The target is a polyketide cyclase from Nocardioides.

Target sequence: MRTSYSFSASWVTPASMAEVASVVSDLERYPEWWPQVRAVAKIDDDTARVLCRAALPYTLDLVLHAVSREAPVLEVALSGDLDGWVRWTLSEADGGTRTEFEQEVAARGALAAASYVARPLLRWNHDRMMAGCRAGLERRLV

Starting nanobody, numbered sequentially along the chain: QVQLVESGGGLVQVGGSLRLSCVVSGSVDRLVRVGWYRQAPGKRREMVADIYSFGRINYAGSVKGRFTISRDNAKKTSYLQMNNVKPEDTGVYYCRLVSYHNYWGQGTQVTVSS

Predicted starting complex, target first:
Amino acid sequence: MRTSYSFSASWVTPASMAEVASVVSDLERYPEWWPQVRAVAKIDDDTARVLCRAALPYTLDLVLHAVSREAPVLEVALSGDLDGWVRWTLSEADGGTRTEFEQEVAARGALAAASYVARPLLRWNHDRMMAGCRAGLERRLV
Amino acid sequence: QVQLVESGGGLVQVGGSLRLSCVVSGSVDRLVRVGWYRQAPGKRREMVADIYSFGRINYAGSVKGRFTISRDNAKKTSYLQMNNVKPEDTGVYYCRLVSYHNYWGQGTQVTVSS
């Protein structure tokens, strides 16, 4: 579907599973290490409003819902400018912890309209955001 | 303004069934995430079940297999079907809607008796 997106990424961070899980599960501190996450405001113990901006001049306004915080699988639901989910899967690997990231989302509103004409640009913008995630996670933990 | 009104609570015998409803009114496009929580006297409020717009459903371990959460987006209503109820199911049941804000209903009492 033109407004739906599937993303995946995998990398190894030279840190323990507990250390990686602690950082990834702490949504309120994301702006400290993940530059594209610009602001976080707590709504409840399992819910946060998040503003994200990568390379393109628009800001995503999202609500993140912690569905599961039980390592090795951490699940977050998304609503707002995107609807869907994110899953982090952690496992042991040579040299540290393998982090697998999966995301299935549908764009809403103006972003859905943009998906009909600018889909590759929006996918590129997401790649920029995830590069920031990977680099930020390594800086935080290494 | 958004309001959540629970109904369907009351007295039910052990092993019986009860259906709770939560009607959402006000400026709400759709039910993104709706949950049911309960609080027994002297205890903290705990999650019973929740349902997301994309179909994910979670249940507390203590109610899994006995309770079923559902929703009707056209009626802006969530339901909690409580089957095979137990004394530990006694408490005030609250409906929760999560969007850009966190909304709670005022609660409905469920009392399980033998």
């Amino acid at each position: 579907m033109r407004t739906s997106y599937s993303f995946s990424a995998s990398w190894v961070t030279p840190a323990s599973m507990a250390e990686v899980a602690s950082v990834v599960s702490d949504l309120e501190r994301y702006p400290e290490w993940w530059p594209q996450v610009r602001a976080v405001a707590k709504i409840d113990d399992d819910t946060a409003r998040v503003l994200c901006r990568a390379a393109l001049p628009y800001t995503l306004d999202l609500v993140l819902h912690a569905v599961s915080r039980e390592a090795p699988v951490l699940e977050v639901a998304l609503s707002g400018d995107l609807d869907g989910w994110v899953r982090w899967t952690l496992s042991e690997a040579d040299g540290g912890t393998r982090t697998e990231f999966e995301q299935e989302v549908a764009a809403r509103g103006a972003l859905a309209a943009a998906s009909y004409v600018a889909r590759p640009l929006l996918r590129w913008n997401h790649d920029r955001m995830m590069a920031g995630c990977r680099a930020g996670l390594e800086r935080r933990l290494v | 303004q958004v309001q959540l009104v629970e109904s369907g609570g009351g007295l039910v015998q052990v092993g019986g069934s009860l259906r709770l409803s939560c009607v959402v009114s006000g400026s709400v496009d759709r039910l993104v995430r709706v949950g049911w929580y309960r609080q027994a006297p002297g205890k903290r409020r705990e999650m019973v079940a929740d349902i997301y717009s994309f179909g994910r459903i979670n249940y507390a371990g203590s109610v899994k297999g006995r309770f079923t959460i559902s929703r009707d987006n056209a009626k802006k209503t969530s339901y909690l079907q409580m089957n095979n109820v137990k004394p530990e199911d006694t408490g005030v049941y609250y409906c929760r809607l999560v969007s850009y804000h966190n909304y709670w209903g005022q609660g409905t009492q469920v009392t399980v008796s033998s």

All structures and all gains or losses in binding described here come from computation, and none has been checked by experiment.

Variant 1 gives the starting nanobody lysine in place of Asn58 (CDR2) and aspartate in place of Asn102 (CDR3). Its predicted affinity is lower. Neither design settles into a reliable binding pose, so no contact explains the difference. The starting design remains the reference, the best so far, on which the next variant is built.

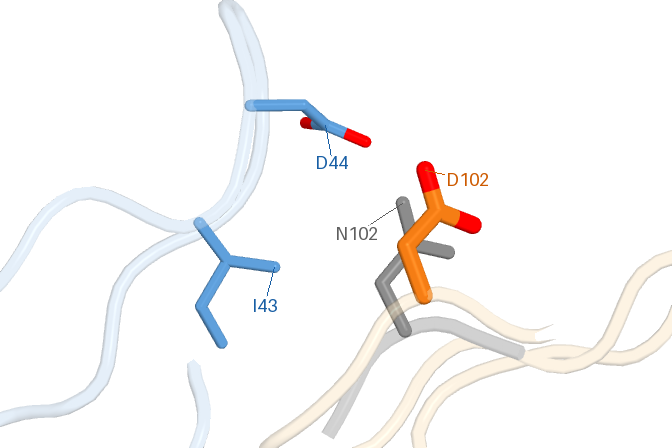
Aspartate in place of binder Asn102, with target Ile43 and Asp44; close-ups show the old side chain in gray, the new one in orange and target residues in blue. The close-ups each come from a single predicted structure, whose polar contacts are dashed; the text goes by what most predictions agree on, which may be fewer bonds.

Variant 2 carries proline in place of Val32 (CDR1) and tyrosine in place of Ser99 (CDR3). Predicted affinity is higher, and a defined pose emerges. Binder Pro32 rests against target Ser79, while binder Tyr99 only grazes target Ile43, Val63, Ser79 and Gly80. Proline may help by stiffening its loop, although the two effects cannot be separated. This variant becomes the reference.

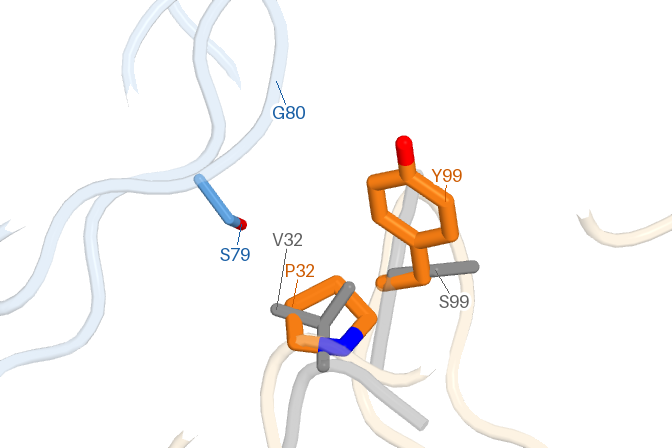
Proline in place of binder Val32 and tyrosine in place of Ser99, with target Ser79 and Gly80.

Alanine in place of Arg33 (CDR1), variant 3, is expected to hurt greatly. The arginine lies against target His65, and without it the pose becomes uncertain. A methyl group is probably too short to cover the histidine ring. The reference keeps its arginine.

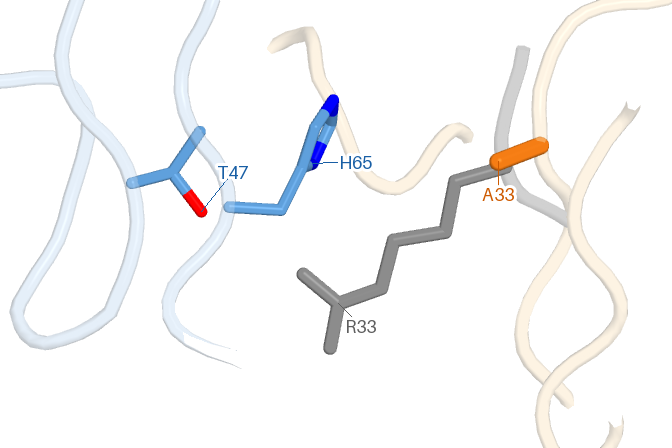
Alanine in place of binder Arg33, overlaid on the reference pose, with target Thr47 and His65.

Variant 4 combines glycine in place of Arg33 with leucine in place of Tyr52 (CDR2). Predicted affinity is far lower, and both mutations are discarded. In the reference, both binder residues touch target His65, and the tyrosine also covers target Val67 and Ala77. The variant has no dependable pose. Given the alanine result, losing the arginine may be enough to explain this.

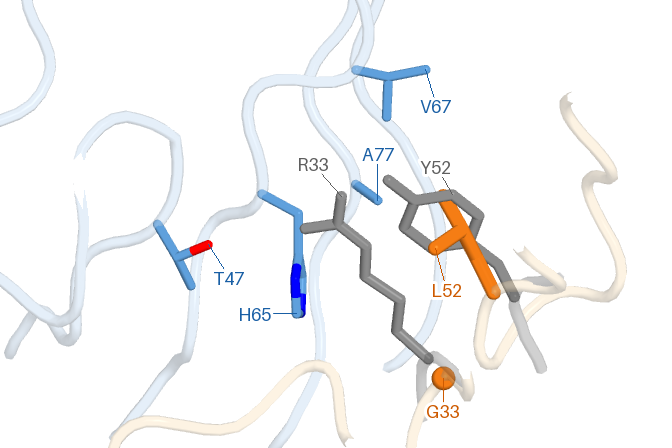
Glycine in place of binder Arg33 and leucine in place of Tyr52, overlaid on the reference pose, with target Thr47, His65, Val67 and Ala77.

With leucine in place of Arg56 (CDR2) and phenylalanine in place of Tyr99, variant 5 has much lower predicted affinity. Binder Arg56 packs against target Val67 and forms a salt bridge with target Glu75, which leucine cannot do. Since the tyrosine makes only glancing contact, the missing charge is the likelier reason that no clear pose is found. The reference stands.

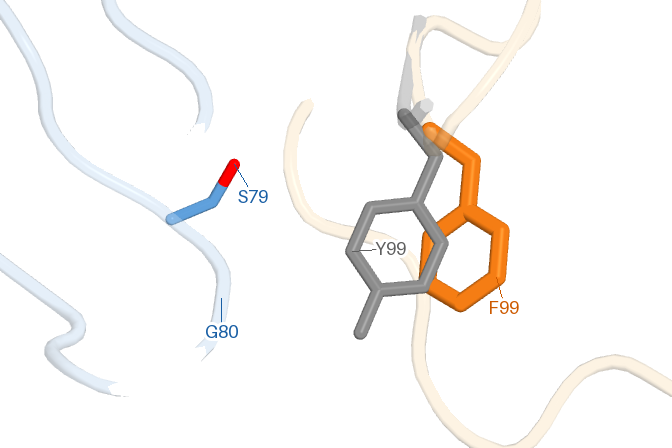
Phenylalanine in place of binder Tyr99, overlaid on the reference pose, with target Ser79 and Gly80.

Variant 6, leucine in place of Pro32, leaves predicted affinity essentially unchanged. Leucine keeps the contact with target Ser79 and reaches target Gly80, and binder Ser53 gains a hydrogen bond to target Asp83. However, binder Tyr52 parts from target Val67, and binder Val98 from target Thr47. These changes appear to cancel, suggesting that proline's rigidity is not essential. Proline nonetheless stays.

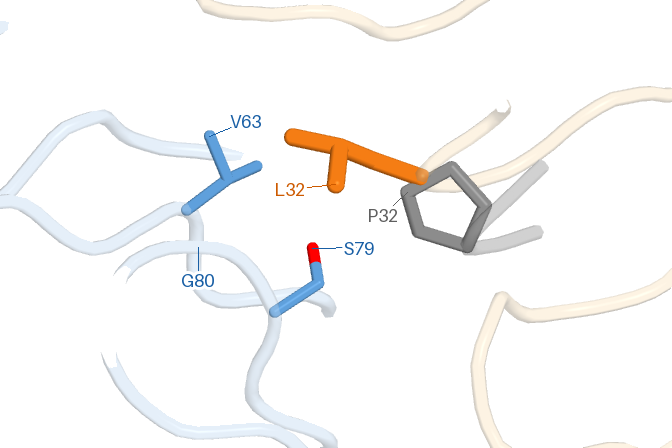
Leucine in place of binder Pro32, with target Val63, Ser79 and Gly80.

Variant 7 has proline in place of Tyr52 and phenylalanine in place of Tyr100 (CDR3). The pair is expected to hurt severely and is dropped. The reference uses Tyr52 to cover target His65, Val67 and Ala77, and Tyr100 to cover target Arg49, Asp61 and Val63. Proline removes the first ring and constrains the backbone, while phenylalanine removes only a hydroxyl. Either could account for the poorly defined pose.

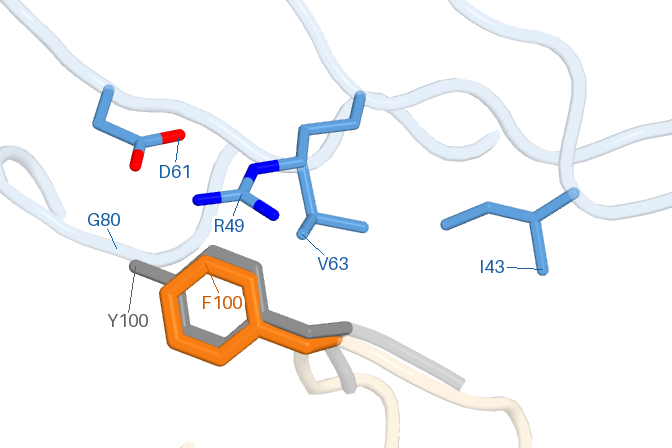
Phenylalanine in place of binder Tyr100, with target Ile43, Arg49, Asp61, Val63 and Gly80.

For variant 8, leucine in place of Phe54 (CDR2) and serine in place of Tyr99, predicted affinity is far lower. Binder Phe54 sits against target Ala77 and Trp85, a surface that may suit a flat ring better than a branched chain. Serine also undoes part of variant 2, so the cause is ambiguous. No reliable pose remains, and neither mutation is kept.

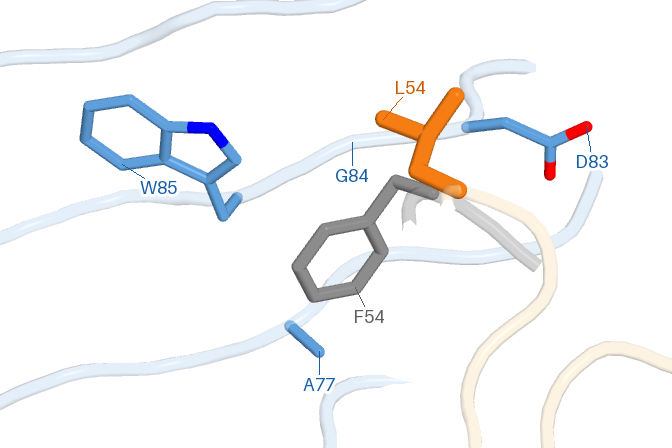
Leucine in place of binder Phe54, overlaid on the reference pose, with target Ala77, Asp83, Gly84 and Trp85.

Variant 9 introduces glutamate in place of Arg30 (CDR1) and glycine in place of Ser53 (CDR2). Together they are expected to help. The arginine pairs with target Asp83 but lies near the positive target Arg108. Glutamate reverses this, pairing with Arg108 beside the negative Asp83, and both side chains hydrogen-bond to the backbone of target Gly80. Binder position 53 makes no lasting contact with either residue, while binder Tyr99 settles more firmly onto target Val63, Ser79 and Gly80. The source of the gain is unresolved, and both mutations enter the reference.

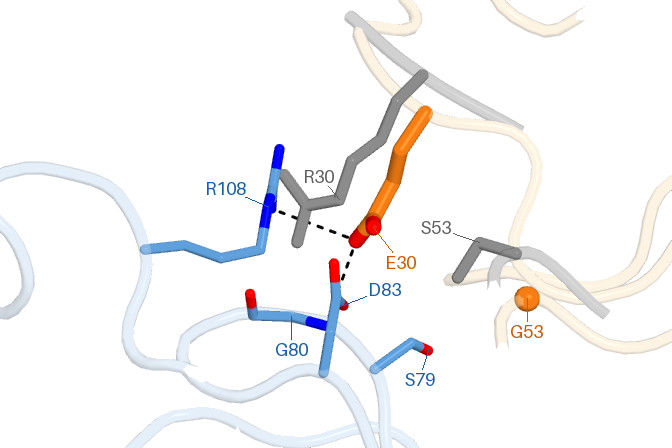
Glutamate in place of binder Arg30 and glycine in place of Ser53, with target Ser79, Gly80, Asp83 and Arg108.

Glycine in place of Tyr100, variant 10, gives much lower predicted affinity. The tyrosine packs against target Arg49, Asp61 and Val63 and hydrogen-bonds to the Asp61 backbone. Glycine offers no side chain and makes the loop more flexible, and the pose is no longer well defined. This single mutation points to the tyrosine as an anchor, and it is retained.

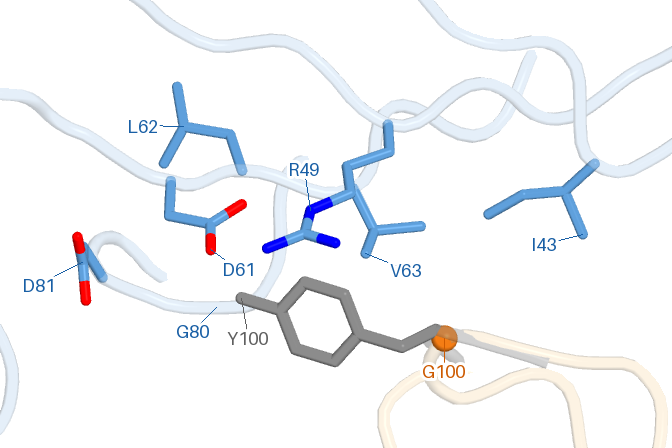
Glycine in place of binder Tyr100, overlaid on the reference pose, with target Ile43, Arg49, Asp61, Leu62, Val63, Gly80 and Asp81.

Variant 11 has arginine in place of Glu30 and leucine in place of Tyr99. Predicted affinity is higher, making this the new reference. Binder Arg30 again pairs with target Asp83, close to the like-charged target Arg108. Leucine only brushes target Val63, giving up the tyrosine's packing and its hydrogen bond to Arg108. Elsewhere, binder Val98 leaves target Thr47, but binder Arg33 gains a salt bridge with target Asp46, binder Asn58 a hydrogen bond to the target Val67 backbone, and binder Tyr100 a contact with target Gly80. The benefit may lie in these adjustments, since opposite charge swaps at binder position 30 have each accompanied an improvement.

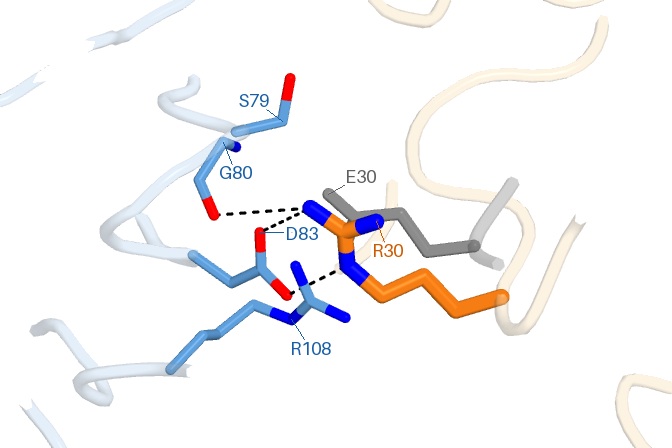
Arginine in place of binder Glu30, with target Ser79, Gly80, Asp83 and Arg108.

Phenylalanine in place of Arg33, variant 12, is expected to help greatly. It gives up the salt bridge with target Asp46 and a hydrogen bond to target Thr47, but packs against target His65 and Ala77. The pose shifts: binder Pro32 meets target Asp83, and binder Tyr52 trades His65 for target Trp85 and a hydrogen bond to target Glu75. Binder Asp29 loses its salt bridge with target Arg108, and binder Phe54 leaves Ala77. Together with the alanine and glycine results, this suggests that the site needs bulk and prefers an aromatic ring to a charge. The mutation is carried forward.

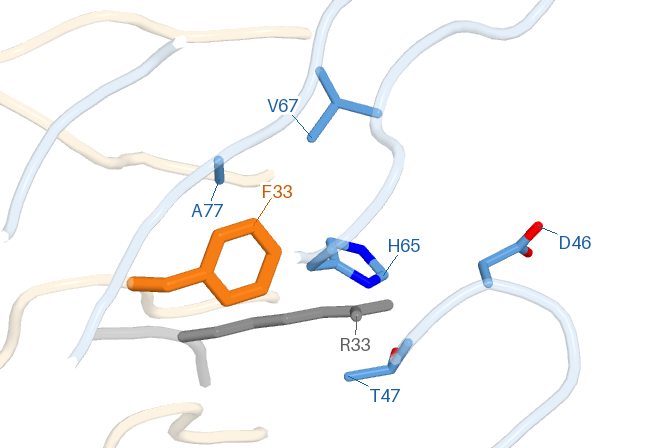
Phenylalanine in place of binder Arg33, with target Asp46, Thr47, His65, Val67 and Ala77.

In variant 13, isoleucine in place of Val98 (CDR3), predicted affinity is higher. Isoleucine preserves the packing against target Val63 and the backbone hydrogen bond to target Ser79, and it also reaches target His65. The extra carbon seems to fill space there, outweighing a lost hydrogen bond between binder Asn102 and target Asp44. This becomes the reference.

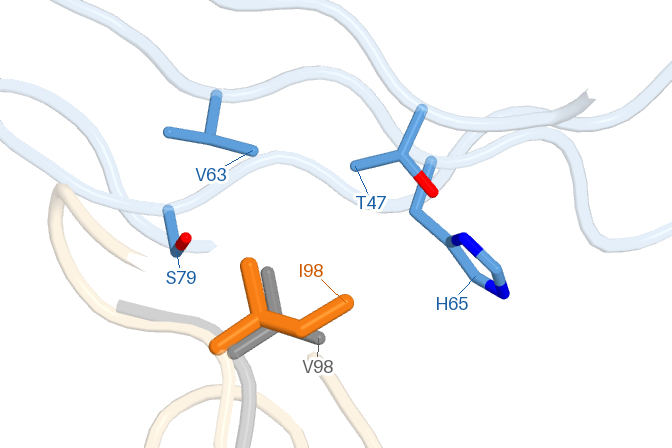
Isoleucine in place of binder Val98, with target Thr47, Val63, His65 and Ser79.

Variant 14 pairs leucine in place of Arg56 with histidine in place of Arg96 (CDR3). Predicted affinity is far lower, and the reference is unchanged. Binder Arg56 forms a salt bridge with target Glu75 and lies against target Trp85, albeit near the positive target Arg87. Binder Arg96 pairs with target Asp44 and hydrogen-bonds to target Thr47. Leucine is nonpolar and histidine is shorter and mostly neutral, so both salt bridges are probably forfeited, which may be why no credible pose survives.

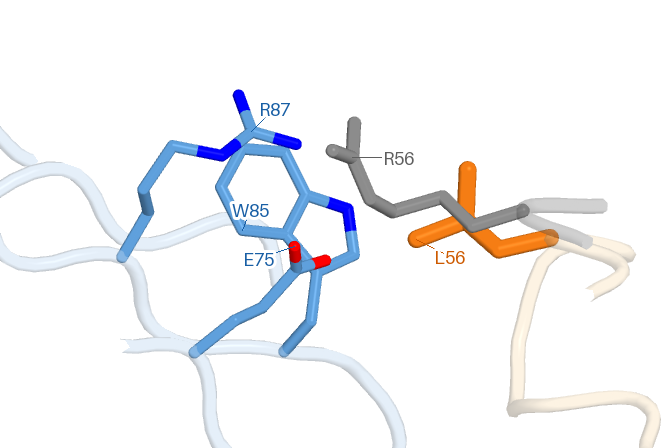
Leucine in place of binder Arg56, with target Glu75, Trp85 and Arg87.

Histidine in place of Leu99 and tryptophan in place of Tyr100, variant 15, are together expected to hurt. Tryptophan still packs against target Arg49, Asp61 and Gly80, but lacks the tyrosine's hydrogen bonds to Arg49 and target Asp81. Histidine makes a backbone hydrogen bond to target Ser79, while binder Ile98 loses its own, along with its contact with target Val63. Binder Asn102 exchanges packing on target Ile43 for a hydrogen bond to target Asp44. The loop appears to fit less well overall, and neither mutation is adopted.

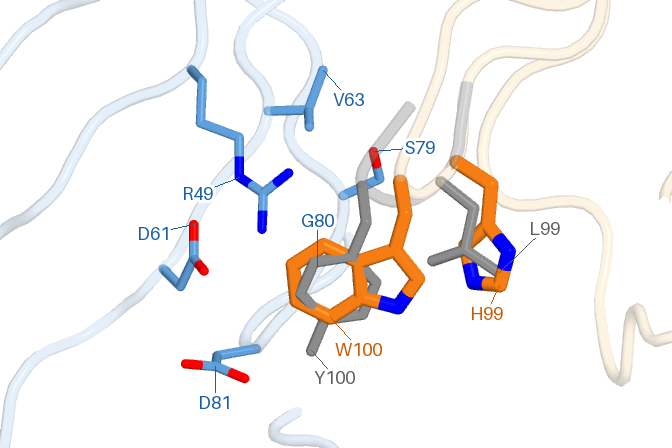
Histidine in place of binder Leu99 and tryptophan in place of Tyr100, with target Arg49, Asp61, Val63, Ser79, Gly80 and Asp81.

Variant 16 has arginine in place of Phe33 and aspartate in place of Leu99. Predicted affinity is much lower, with no trustworthy pose. Arginine removes the ring that covers target His65 and Ala77, reversing the step in variant 12. Aspartate puts a charge where leucine only skims target Ser79 and Gly80, and may add a penalty. Both are discarded.

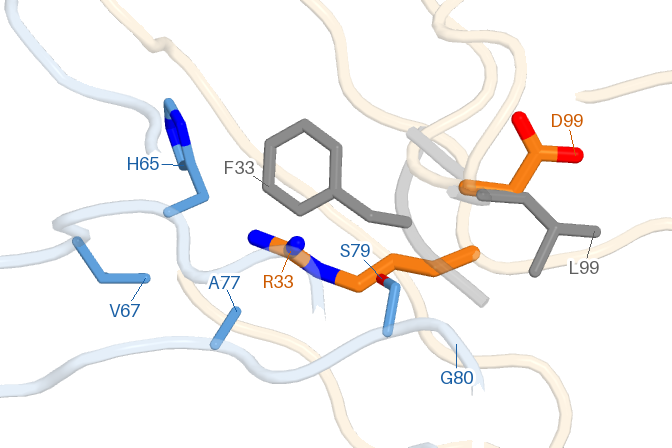
Arginine in place of binder Phe33 and aspartate in place of Leu99, overlaid on the reference pose, with target His65, Val67, Ala77, Ser79 and Gly80.

The best design is variant 13, which differs from the start by Pro32, Phe33, Gly53, Ile98 and Leu99. Its predicted affinity is far higher, and its modelled interface is well defined.

Its sequence: QVQLVESGGGLVQVGGSLRLSCVVSGSVDRLPFVGWYRQAPGKRREMVADIYGFGRINYAGSVKGRFTISRDNAKKTSYLQMNNVKPEDTGVYYCRLILYHNYWGQGTQVTVSS

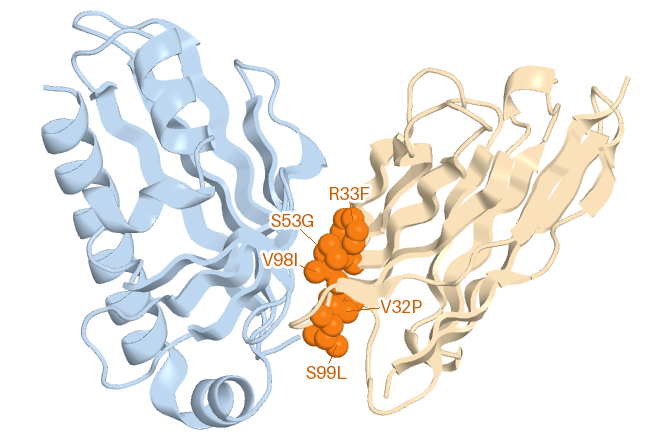
The final complex, with the target in pale blue, the binder in pale orange and side chains that differ from the start as orange spheres.

The predictions favor a binder that covers the target's strands around Val63, His65 and Ala77 with bulky nonpolar side chains, here Phe33 and Ile98. Beside these, they favor binder Tyr100, which combines packing with hydrogen bonds around target Arg49, Asp61 and Asp81. Binder Tyr52 covers target Val67, Ala77 and Trp85, binder Phe54 lies on target Glu104, Val105 and Ala106, and binder Arg56 and Arg96 pair with target Glu75 and Asp44. These rings and charges appear worth keeping, although each was only changed alongside another mutation.

Binder position 30 seems to accept either charge, position 32 takes proline or leucine, and position 99 needs little direct contact. The changes most clearly disfavored in the predictions are shrinking the side chain at binder position 33 or 100, followed by replacing the arginines that face target Glu75 and Asp44.